# A nanobody against an RNA-binding S4 domain-containing protein

Target sequence: MKNTKHLYQHFIEEDREFVDKSLEQMQRVEDSYAFEVTSFVNPHQVEILRNLGNHLQLQIFSSSDFYTSEFAKVIIAPLYYELQLSDFEMDLLEINYANKFYQLTHSQIMGTLLNQLGIERKVFGDILVASGRAQLMVDRKFTQFFIDHISKIAKTPVKLKQVDFSQQIATQIDSKLIDVLVSSMRLDKVVAVSFRLSRSVAVRLIVTKQVKVNYSIVDNPSHHLMLNDLISVRGYGRVRVLRENGFSKNGKYKLTVELLSSK

Starting nanobody, numbered sequentially along the chain: EVQLVESGGGLVQTGDSLRLSCAASGSTGNINSMAWFRQAPGKQRELVARVINTGTTIYADFAKVRFTISRDTAKQTVYLQMSSLRPEDTAVYYCAVYRWFLAYWGQGTQVTVSS

Modelled complex:
Amino acid sequence: MKNTKHLYQHFIEEDREFVDKSLEQMQRVEDSYAFEVTSFVNPHQVEILRNLGNHLQLQIFSSSDFYTSEFAKVIIAPLYYELQLSDFEMDLLEINYANKFYQLTHSQIMGTLLNQLGIERKVFGDILVASGRAQLMVDRKFTQFFIDHISKIAKTPVKLKQVDFSQQIATQIDSKLIDVLVSSMRLDKVVAVSFRLSRSVAVRLIVTKQVKVNYSIVDNPSHHLMLNDLISVRGYGRVRVLRENGFSKNGKYKLTVELLSSK
Amino acid sequence: EVQLVESGGGLVQTGDSLRLSCAASGSTGNINSMAWFRQAPGKQRELVARVINTGTTIYADFAKVRFTISRDTAKQTVYLQMSSLRPEDTAVYYCAVYRWFLAYWGQGTQVTVSS
Repeated sequence: MKNTKHLYQHFIEEDREFVDKSLEQMQRVEDSYAFEVTSFVNPHQVEILRNLGNHLQLQIFSSSDFYTSEFAKVIIAPLYYELQLSDFEMDLLEINYANKFYQLTHSQIMGTLLNQLGIERKVFGDILVASGRAQLMVDRKFTQFFIDHISKIAKTPVKLKQVDFSQQIATQIDSKLIDVLVSSMRLDKVVAVSFRLSRSVAVRLIVTKQVKVNYSIVDNPSHHLMLNDLISVRGYGRVRVLRENGFSKNGKYKLTVELLSSK
Repeated sequence: EVQLVESGGGLVQTGDSLRLSCAASGSTGNINSMAWFRQAPGKQRELVARVINTGTTIYADFAKVRFTISRDTAKQTVYLQMSSLRPEDTAVYYCAVYRWFLAYWGQGTQVTVSS
């Protein structure tokens, strides 16, 4: 294995376990000259993999470059590898149900998978919901398990069936741009203005670990935000910091943020 | 927020070539990929071709020989060069951009191929 100690200086402590696991996987790729594919990872973890792969001169392909998705499977490959989409080992399942009587929600599906069935988050990807339809991206290794063992979601009877990705439900995330003013790029201030909360409520949400920045819990209200950071606040939603637009007459930063919501 | 403007469609004869273009504007940082889709009357929208930000391309089987996707990153513009057009290529062609985990779509441009 090449000396990789210097690569850790580019990552925060919260990412260390993922970096360790990723470097082990990349070592296997180098040793075997064969590609590997990850379990489902979040967008922040995709960027970690791209950074590590660039330093180690490995090819990195994310399924999210080819299928609209938040969570992705990532191929790690030697330079001679030619991409085959089937190598992502990812399947799309349609969740069939009596849509005249029920409308499944994202939270019902997530809760059933994680809490009732105890399925690990890395085993499945995006949950796609539209009027009367629902789909789930899964690791191919578990496709038959999902089909055989999931017969209801919440109280709704279902039947899962593998479908081609050409049948993928279009993205159901709405976005809304809003302009806000903050005195500094602090997490507490951006959370407060973005969700129309008092500063004290925003601080409480942060210190009680109900806020994530780029999929990691951040409990420091003074955490400095950068452009393109994704902030998730339990119970309120998600916001992305898009741009700074100079200063107001009162000397505050003008920001454009993108509020994200499920349809 | 990304706005997409397609151009280059029209009425052509079998065997002709067309070049579609799609310019992305607005918040164009962090684009993962750009793609062309098409939708014929009464059919589902289908991928024609995709190019990711590193240059790798993927084509639908019907497009592999006759169509070429390319991207000008300086202009944030994607092109679809279509040659040897056939009547079954008649469709509305849509530009799509994946940015983060969101998809943005253009209004579409009509391509009609007469026999």

Every structure and binding outcome described here comes from computation rather than experiment.

## Leu102 to Met

Leu102, in the binder's CDR3 loop, rests against Ile173 on a strand of the target. Changing it to Met gives a variant far inferior to the starting baseline by the score.

No reliable bound arrangement emerges. Methionine is also hydrophobic, but its longer, more flexible chain may fit this spot less well than compact leucine.

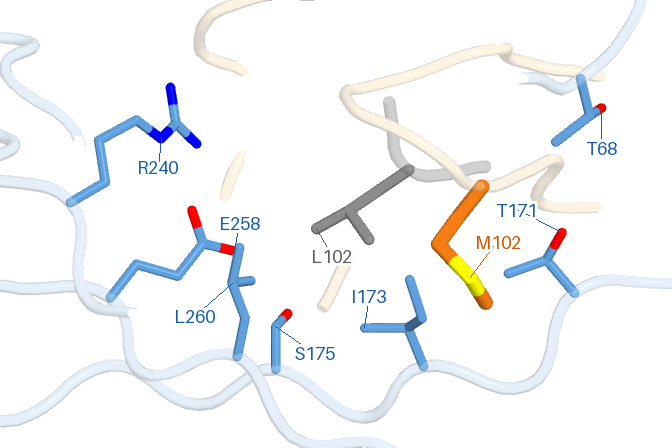
Leu102 to Met near target Ile173, with the old side chain in gray, the new one in orange and target residues in blue. Throughout, dashed lines are the polar contacts of just the one model drawn; a bond that most other predictions lack is treated as absent in the text.

## Gly29 to Glu

Gly29 lies in the binder's CDR1 and has no consistent contact with the target. With Glu here, the variant is superior by the score and becomes the baseline.

Glu29 lies against target Arg243 and forms a salt bridge with it. Elsewhere, binder Gln44 gains a hydrogen bond to target Gln167. The likely benefit is that an unused position now offers a negative charge to a positive neighbour.

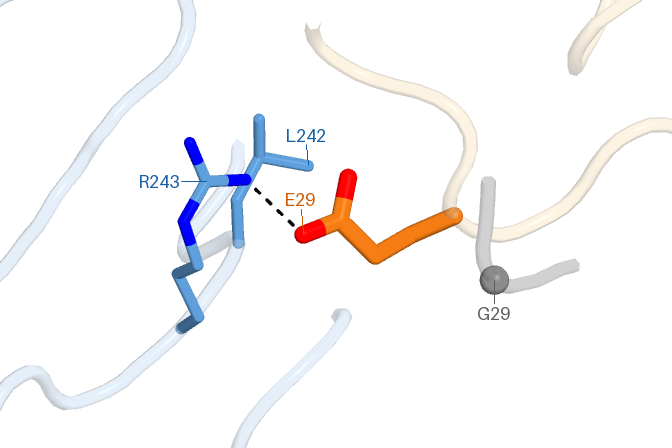
Gly29 to Glu, with target Leu242 and Arg243.

## Leu102 to Val

This mutation shortens the binder side chain that meets target Ile173. By the score, the result is far inferior, and Leu102 stays.

The complex cannot be modelled with confidence. Valine has one carbon fewer than leucine and may not reach far enough to fill the same space.

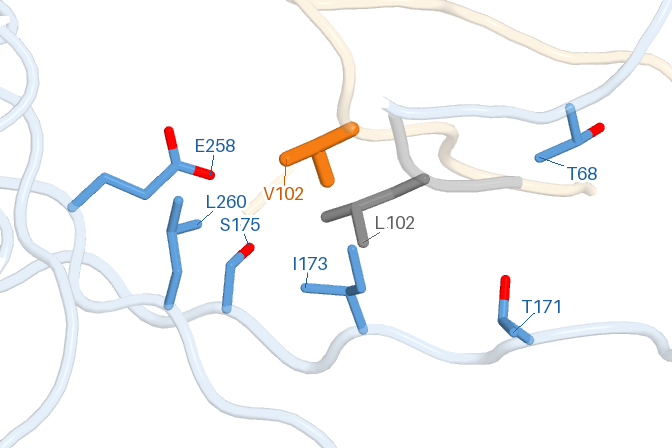
Leu102 to Val, with target Thr171, Ile173 and Leu260.

## Phe101 to Leu

The binder's Phe101, also in CDR3, sits against target Ser69, Glu70, Ile173 and Leu260. Leucine in its place proves far inferior by the score.

Again the prediction finds no dependable placement. Leucine keeps the hydrophobic character, so the loss suggests that the ring's size and flat shape matter for spanning these residues.

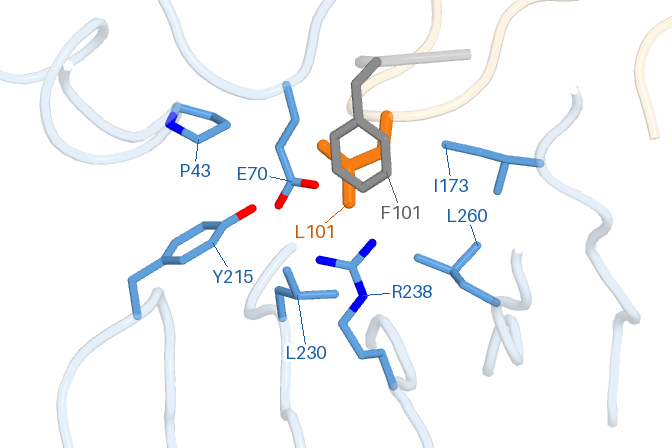
Phe101 to Leu, with target Glu70, Ile173, Arg238 and Leu260.

## Phe101 to Lys

Here a flexible, positively charged chain replaces the same binder ring, which lies between target Glu70 and the hydrophobic Ile173 and Leu260. The variant is far inferior by the score, so Phe101 remains.

There is no trustworthy complex to inspect. Lysine could in principle pair with Glu70, but like leucine it lacks the broad aromatic face that this site seems to need.

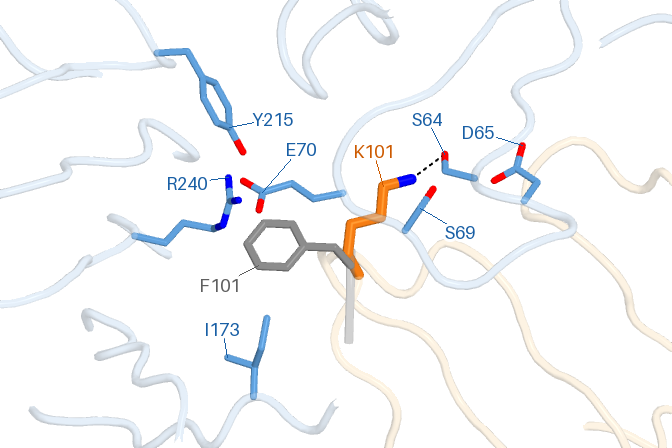
Phe101 to Lys, with target Ser69, Glu70, Ile173 and Arg240.

## Tyr98 to Ser and Ala103 to Gly

Two binder CDR3 residues shrink together. Tyr98 leans on target Tyr67 and Thr68, while Ala103 only grazes Thr68. The pair is superior by the score, and both mutations enter the baseline.

Ser98 hydrogen bonds to Thr68, and the Gly103 backbone bonds to target Thr171. Binder Arg50 gains a hydrogen bond to the backbone of target Phe66, while binder Ser27 and Asn30 lose their respective contacts with target Leu177 and Asn228. Less bulk may let CDR3 settle against the target's loops, though neither mutation can be credited alone.

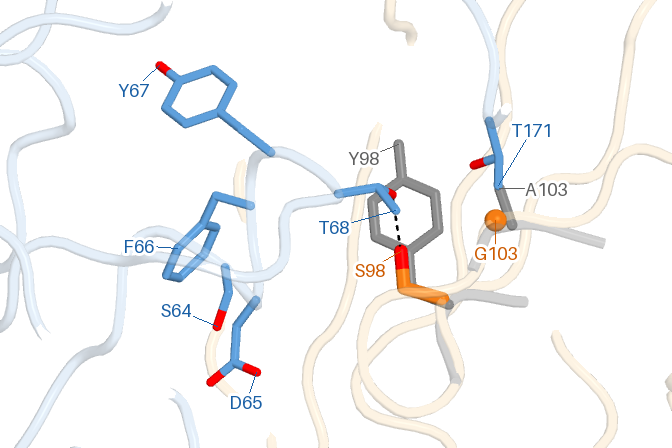
Tyr98 to Ser and Ala103 to Gly, with target Tyr67, Thr68 and Thr171.

## Trp100 to Val

Trp100 in the binder's CDR3 covers target Asn228 and Arg240. By the score, the valine variant is inferior, and Trp100 is kept.

Val100 makes only glancing contact with target Ser69 and Arg240. A new hydrogen bond from binder Asn32 to target Asp65 does not make up the difference. An indole ring can lie along an arginine side chain, and valine probably offers too little surface to replace it.

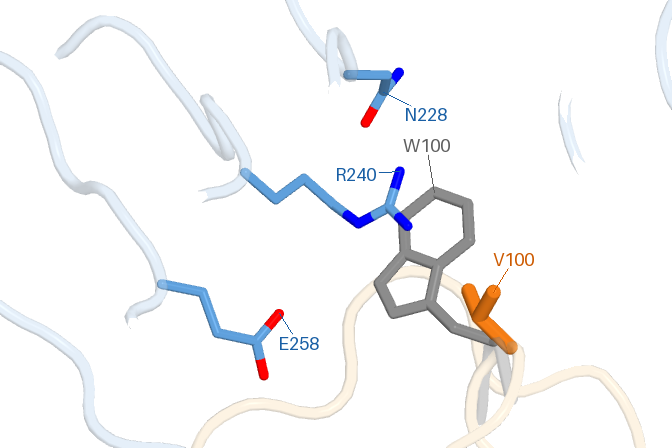
Trp100 to Val, with target Asn228, Arg240 and Glu258.

## Thr56 to Ile

In the binder's CDR2, Thr56 touches target Phe61. Isoleucine here is superior by the score and is carried forward.

Ile56 contacts both Phe61 and Phe66. It keeps threonine's branched shape but trades the hydroxyl for a larger hydrocarbon group, which plausibly suits two aromatic neighbours. The gain comes even though binder Ser33 loses its hydrogen bond to the target's Asp65 backbone and binder Trp100 leaves target Asn228.

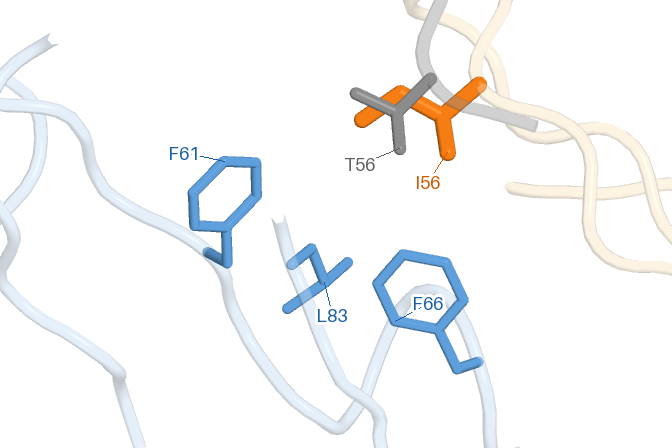
Thr56 to Ile, with target Phe61, Phe66 and Leu83.

## Arg99 to Gly

Arg99, in the binder's CDR3, forms a salt bridge with target Glu258 and a hydrogen bond with Ser175. Removing its side chain leaves the variant far inferior by the score.

No convincing bound model results. Glycine can make neither side-chain interaction and may also loosen the loop, so Arg99, which stays, looks like an anchor.

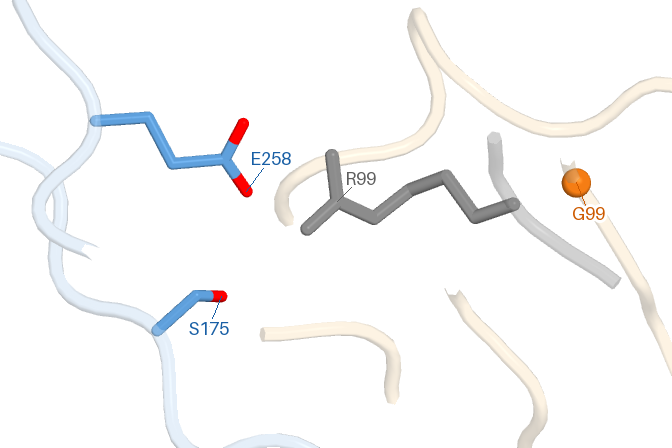
Arg99 to Gly, with target Ser175 and Glu258.

## Leu102 to Gly

This variant strips away the binder side chain that rests on target Ile173. The score places it as far inferior to the baseline.

Gly102 scarcely reaches target Thr68 and Ile173, and binder Gly103 loses its bond to Thr171. Binder Tyr104 now bonds to the Ile173 backbone and binder Trp105 meets target Ala170. These additions apparently cannot replace leucine's hydrophobic packing, and the mutation is dropped.

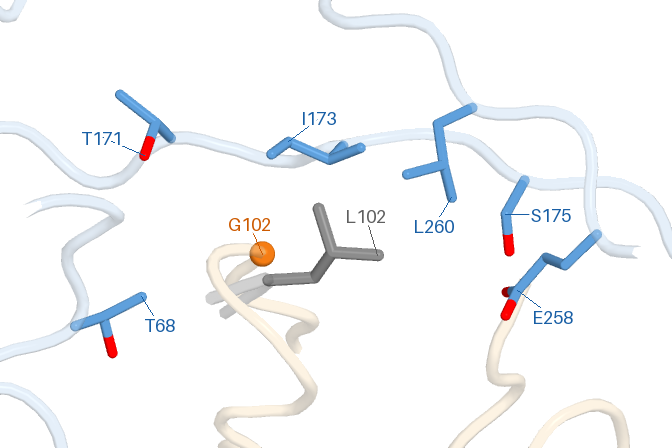
Leu102 to Gly, with target Thr68, Thr171 and Ile173.

## Gly103 to Asn

The binder's Gly103 hydrogen bonds to target Thr171 through its backbone. With asparagine here, the design is far inferior by the score, and glycine stays.

Asn103 presses against target Thr68 and hydrogen bonds to it, but the Thr171 bond is gone. Binder Glu1 also picks up target Leu177. A side chain of this size may crowd the loop near Thr68, so added contacts need not mean a better fit.

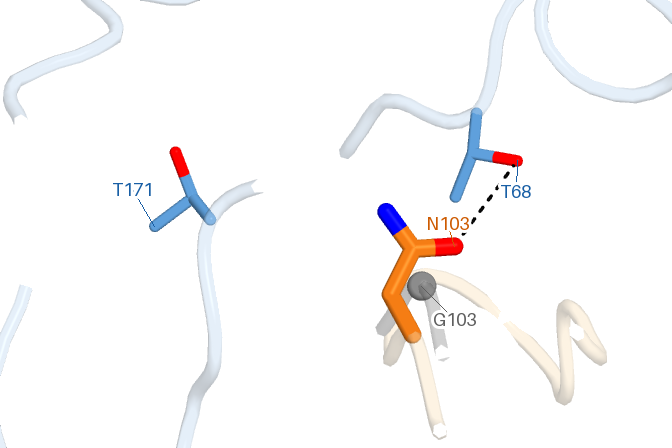
Gly103 to Asn, with target Thr68 and Thr171.

## Leu102 to Ile

Binder Leu102, the partner of target Ile173, is exchanged for its isomer. The variant is about level with the baseline by the score, so leucine is retained.

Ile102 keeps the Ile173 contact and adds target Thr171. Alongside the Met, Val and Gly variants, this suggests that the position needs a branched hydrophobic side chain of leucine's size, with some freedom in where it branches.

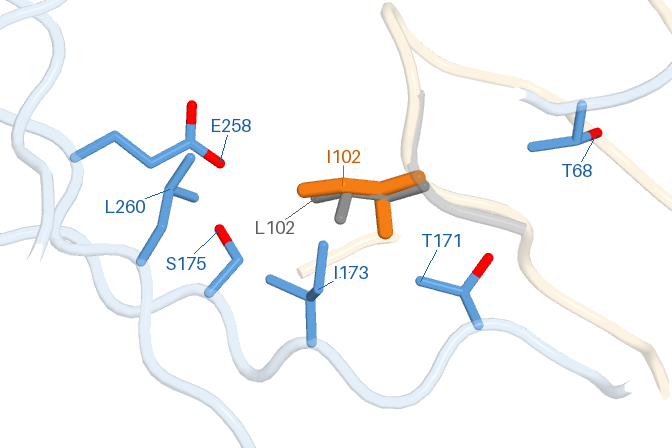
Leu102 to Ile, with target Thr171, Ile173 and Leu260.

## Tyr104 to Trp

Tyr104, at the end of the binder's CDR3, only brushes target Ser175. By the score, tryptophan is neither superior nor inferior, and the baseline is unchanged.

The larger ring is just as lightly engaged with Ser175, which probably explains the tie. Binder Arg45 gains a hydrogen bond to the target's Gln168 backbone and binder Leu102 reaches target Leu260, without a clear benefit.

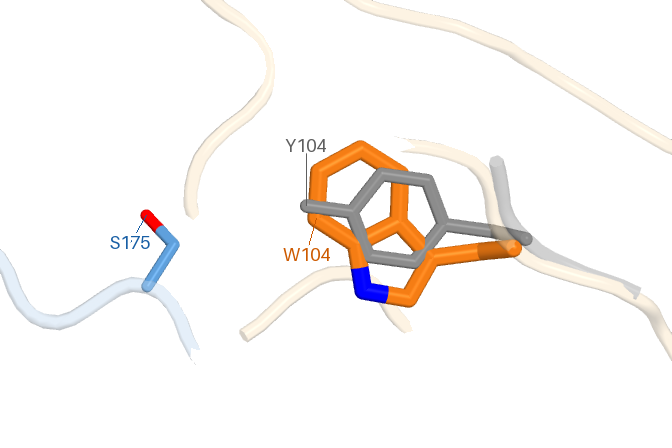
Tyr104 to Trp, with target Ser175.

## Gly103 to Arg

A long, charged side chain replaces binder Gly103, whose backbone bonds to target Thr171. This variant comes out far inferior by the score and is set aside.

Arg103 keeps that bond and rests on target Thr68, while binder Trp100 gains target Leu260. The contacts alone do not explain the drop. Since Asn and Arg both fare badly and only Asn loses the bond, bulk beside Thr68 is the likelier shared cause.

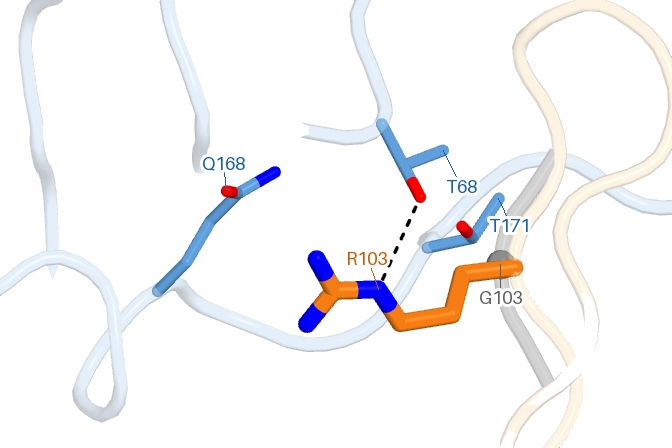
Gly103 to Arg, with target Thr68, Gln168 and Thr171.

## Ile52 to Phe

Ile52 in the binder's CDR2 lies against Asp65 and Phe66 on a target helix. Phenylalanine makes the design far inferior by the score, so Ile52 remains.

The binder no longer has a well-defined position on the target. Pairing a ring with Phe66 is chemically reasonable, but there may be too little room for one against the helix.

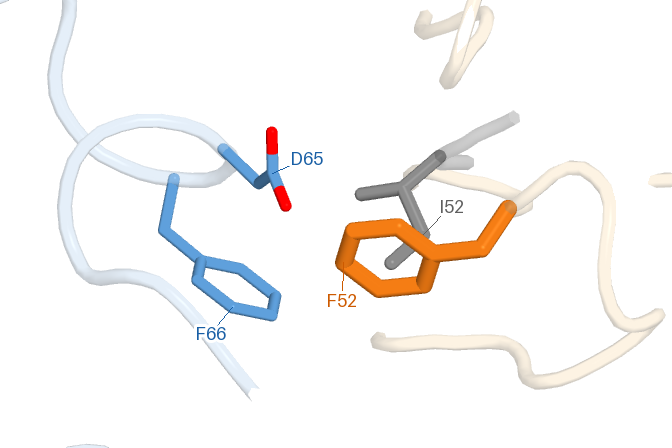
Ile52 to Phe, with target Asp65 and Phe66.

## Phe101 to Pro and Leu102 to Ser

In the current baseline, binder Phe101 contacts target Glu70, Arg238 and Leu260, and binder Leu102 contacts Ile173. Changing both is far inferior by the score, and neither mutation is kept.

Pro101 touches Ile173 and Leu260, while Ser102 only skims target Thr68, Thr171 and Ile173. Binder Trp100 gains target Ser69 and Glu70, and binder Ser33 regains its bond to the Asp65 backbone. However, binder Ile56 loses Phe66 and Gly103 loses Thr171. Reduced hydrophobic bulk in CDR3 is a likely cause, though the two effects cannot be separated.

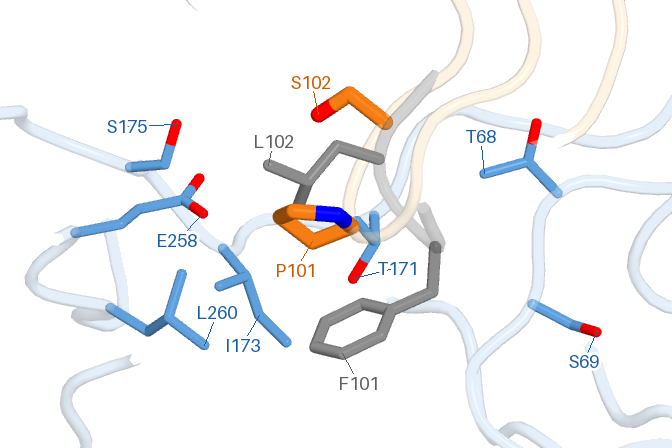
Phe101 to Pro and Leu102 to Ser, with target Thr171, Ile173 and Leu260.

## Arg50 to Val

Arg50, in the binder's CDR2, lies on target Phe66 and hydrogen bonds to its backbone. The valine variant is roughly equal to the baseline by the score, and Arg50 stays.

Val50 still touches Phe66 but cannot make that hydrogen bond. Binder Ser33 bonds to the target's Asp65 backbone, while binder Ile56 loses Phe66. These changes may offset one another, and the positive charge appears dispensable.

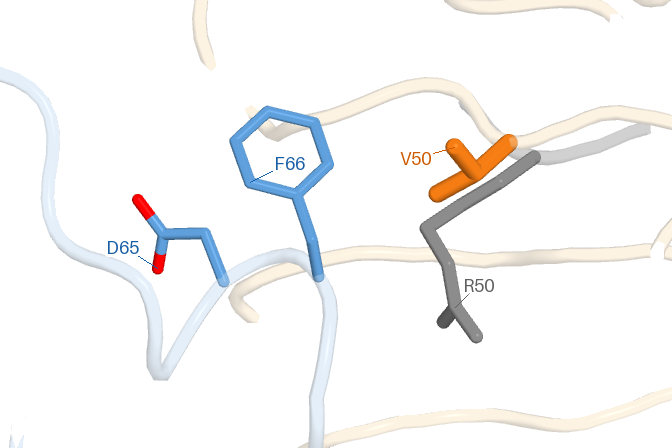
Arg50 to Val, with target Asp65 and Phe66.

## The resulting design

The best design carries Gly29 to Glu, Thr56 to Ile, Tyr98 to Ser and Ala103 to Gly. It is far superior to the starting nanobody by the score, and its interface is predicted with confidence.

Final sequence: EVQLVESGGGLVQTGDSLRLSCAASGSTENINSMAWFRQAPGKQRELVARVINTGITIYADFAKVRFTISRDTAKQTVYLQMSSLRPEDTAVYYCAVSRWFLGYWGQGTQVTVSS

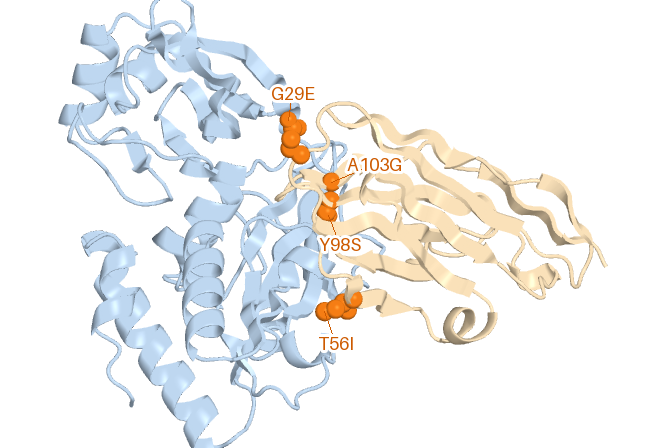
The whole final complex, with the target in pale blue, the binder in pale orange and the side chains that differ from the start as orange spheres.

## What this target wants from a binder

The predictions favor an interface built around CDR3. Binder Arg99 supplies a positive charge for target Glu258 and a hydrogen bond to Ser175. Trp100 lays a large ring against target Leu230 and Arg240, and Phe101 spans Glu70, Arg238 and Leu260. Position 102 needs Leu or Ile against target Ile173. On either side, the favored pairing is small: Ser98 bonding to target Thr68, and Gly103 bonding through its backbone to Thr171.

In CDR2, the models favor branched hydrophobic residues. Binder Ile52, Ile56 and Ile58 surround target Phe66, with Ile56 also reaching Phe61 and Ile58 reaching Leu85. In CDR1, they favor an acidic residue at position 29, facing target Arg243. Binder framework residues Phe37, Gln44 and Arg45 also meet the target loop at Ser166 and Gln167, although no variant tests them. Position 50 tolerates Val, and position 104 tolerates Trp.

The predictions argue against shrinking binder residues 99 to 102, using Lys at 101 or Met at 102, placing Asn or Arg at 103, and putting Phe at 52. At these positions, size and shape appear to matter more than adding contacts.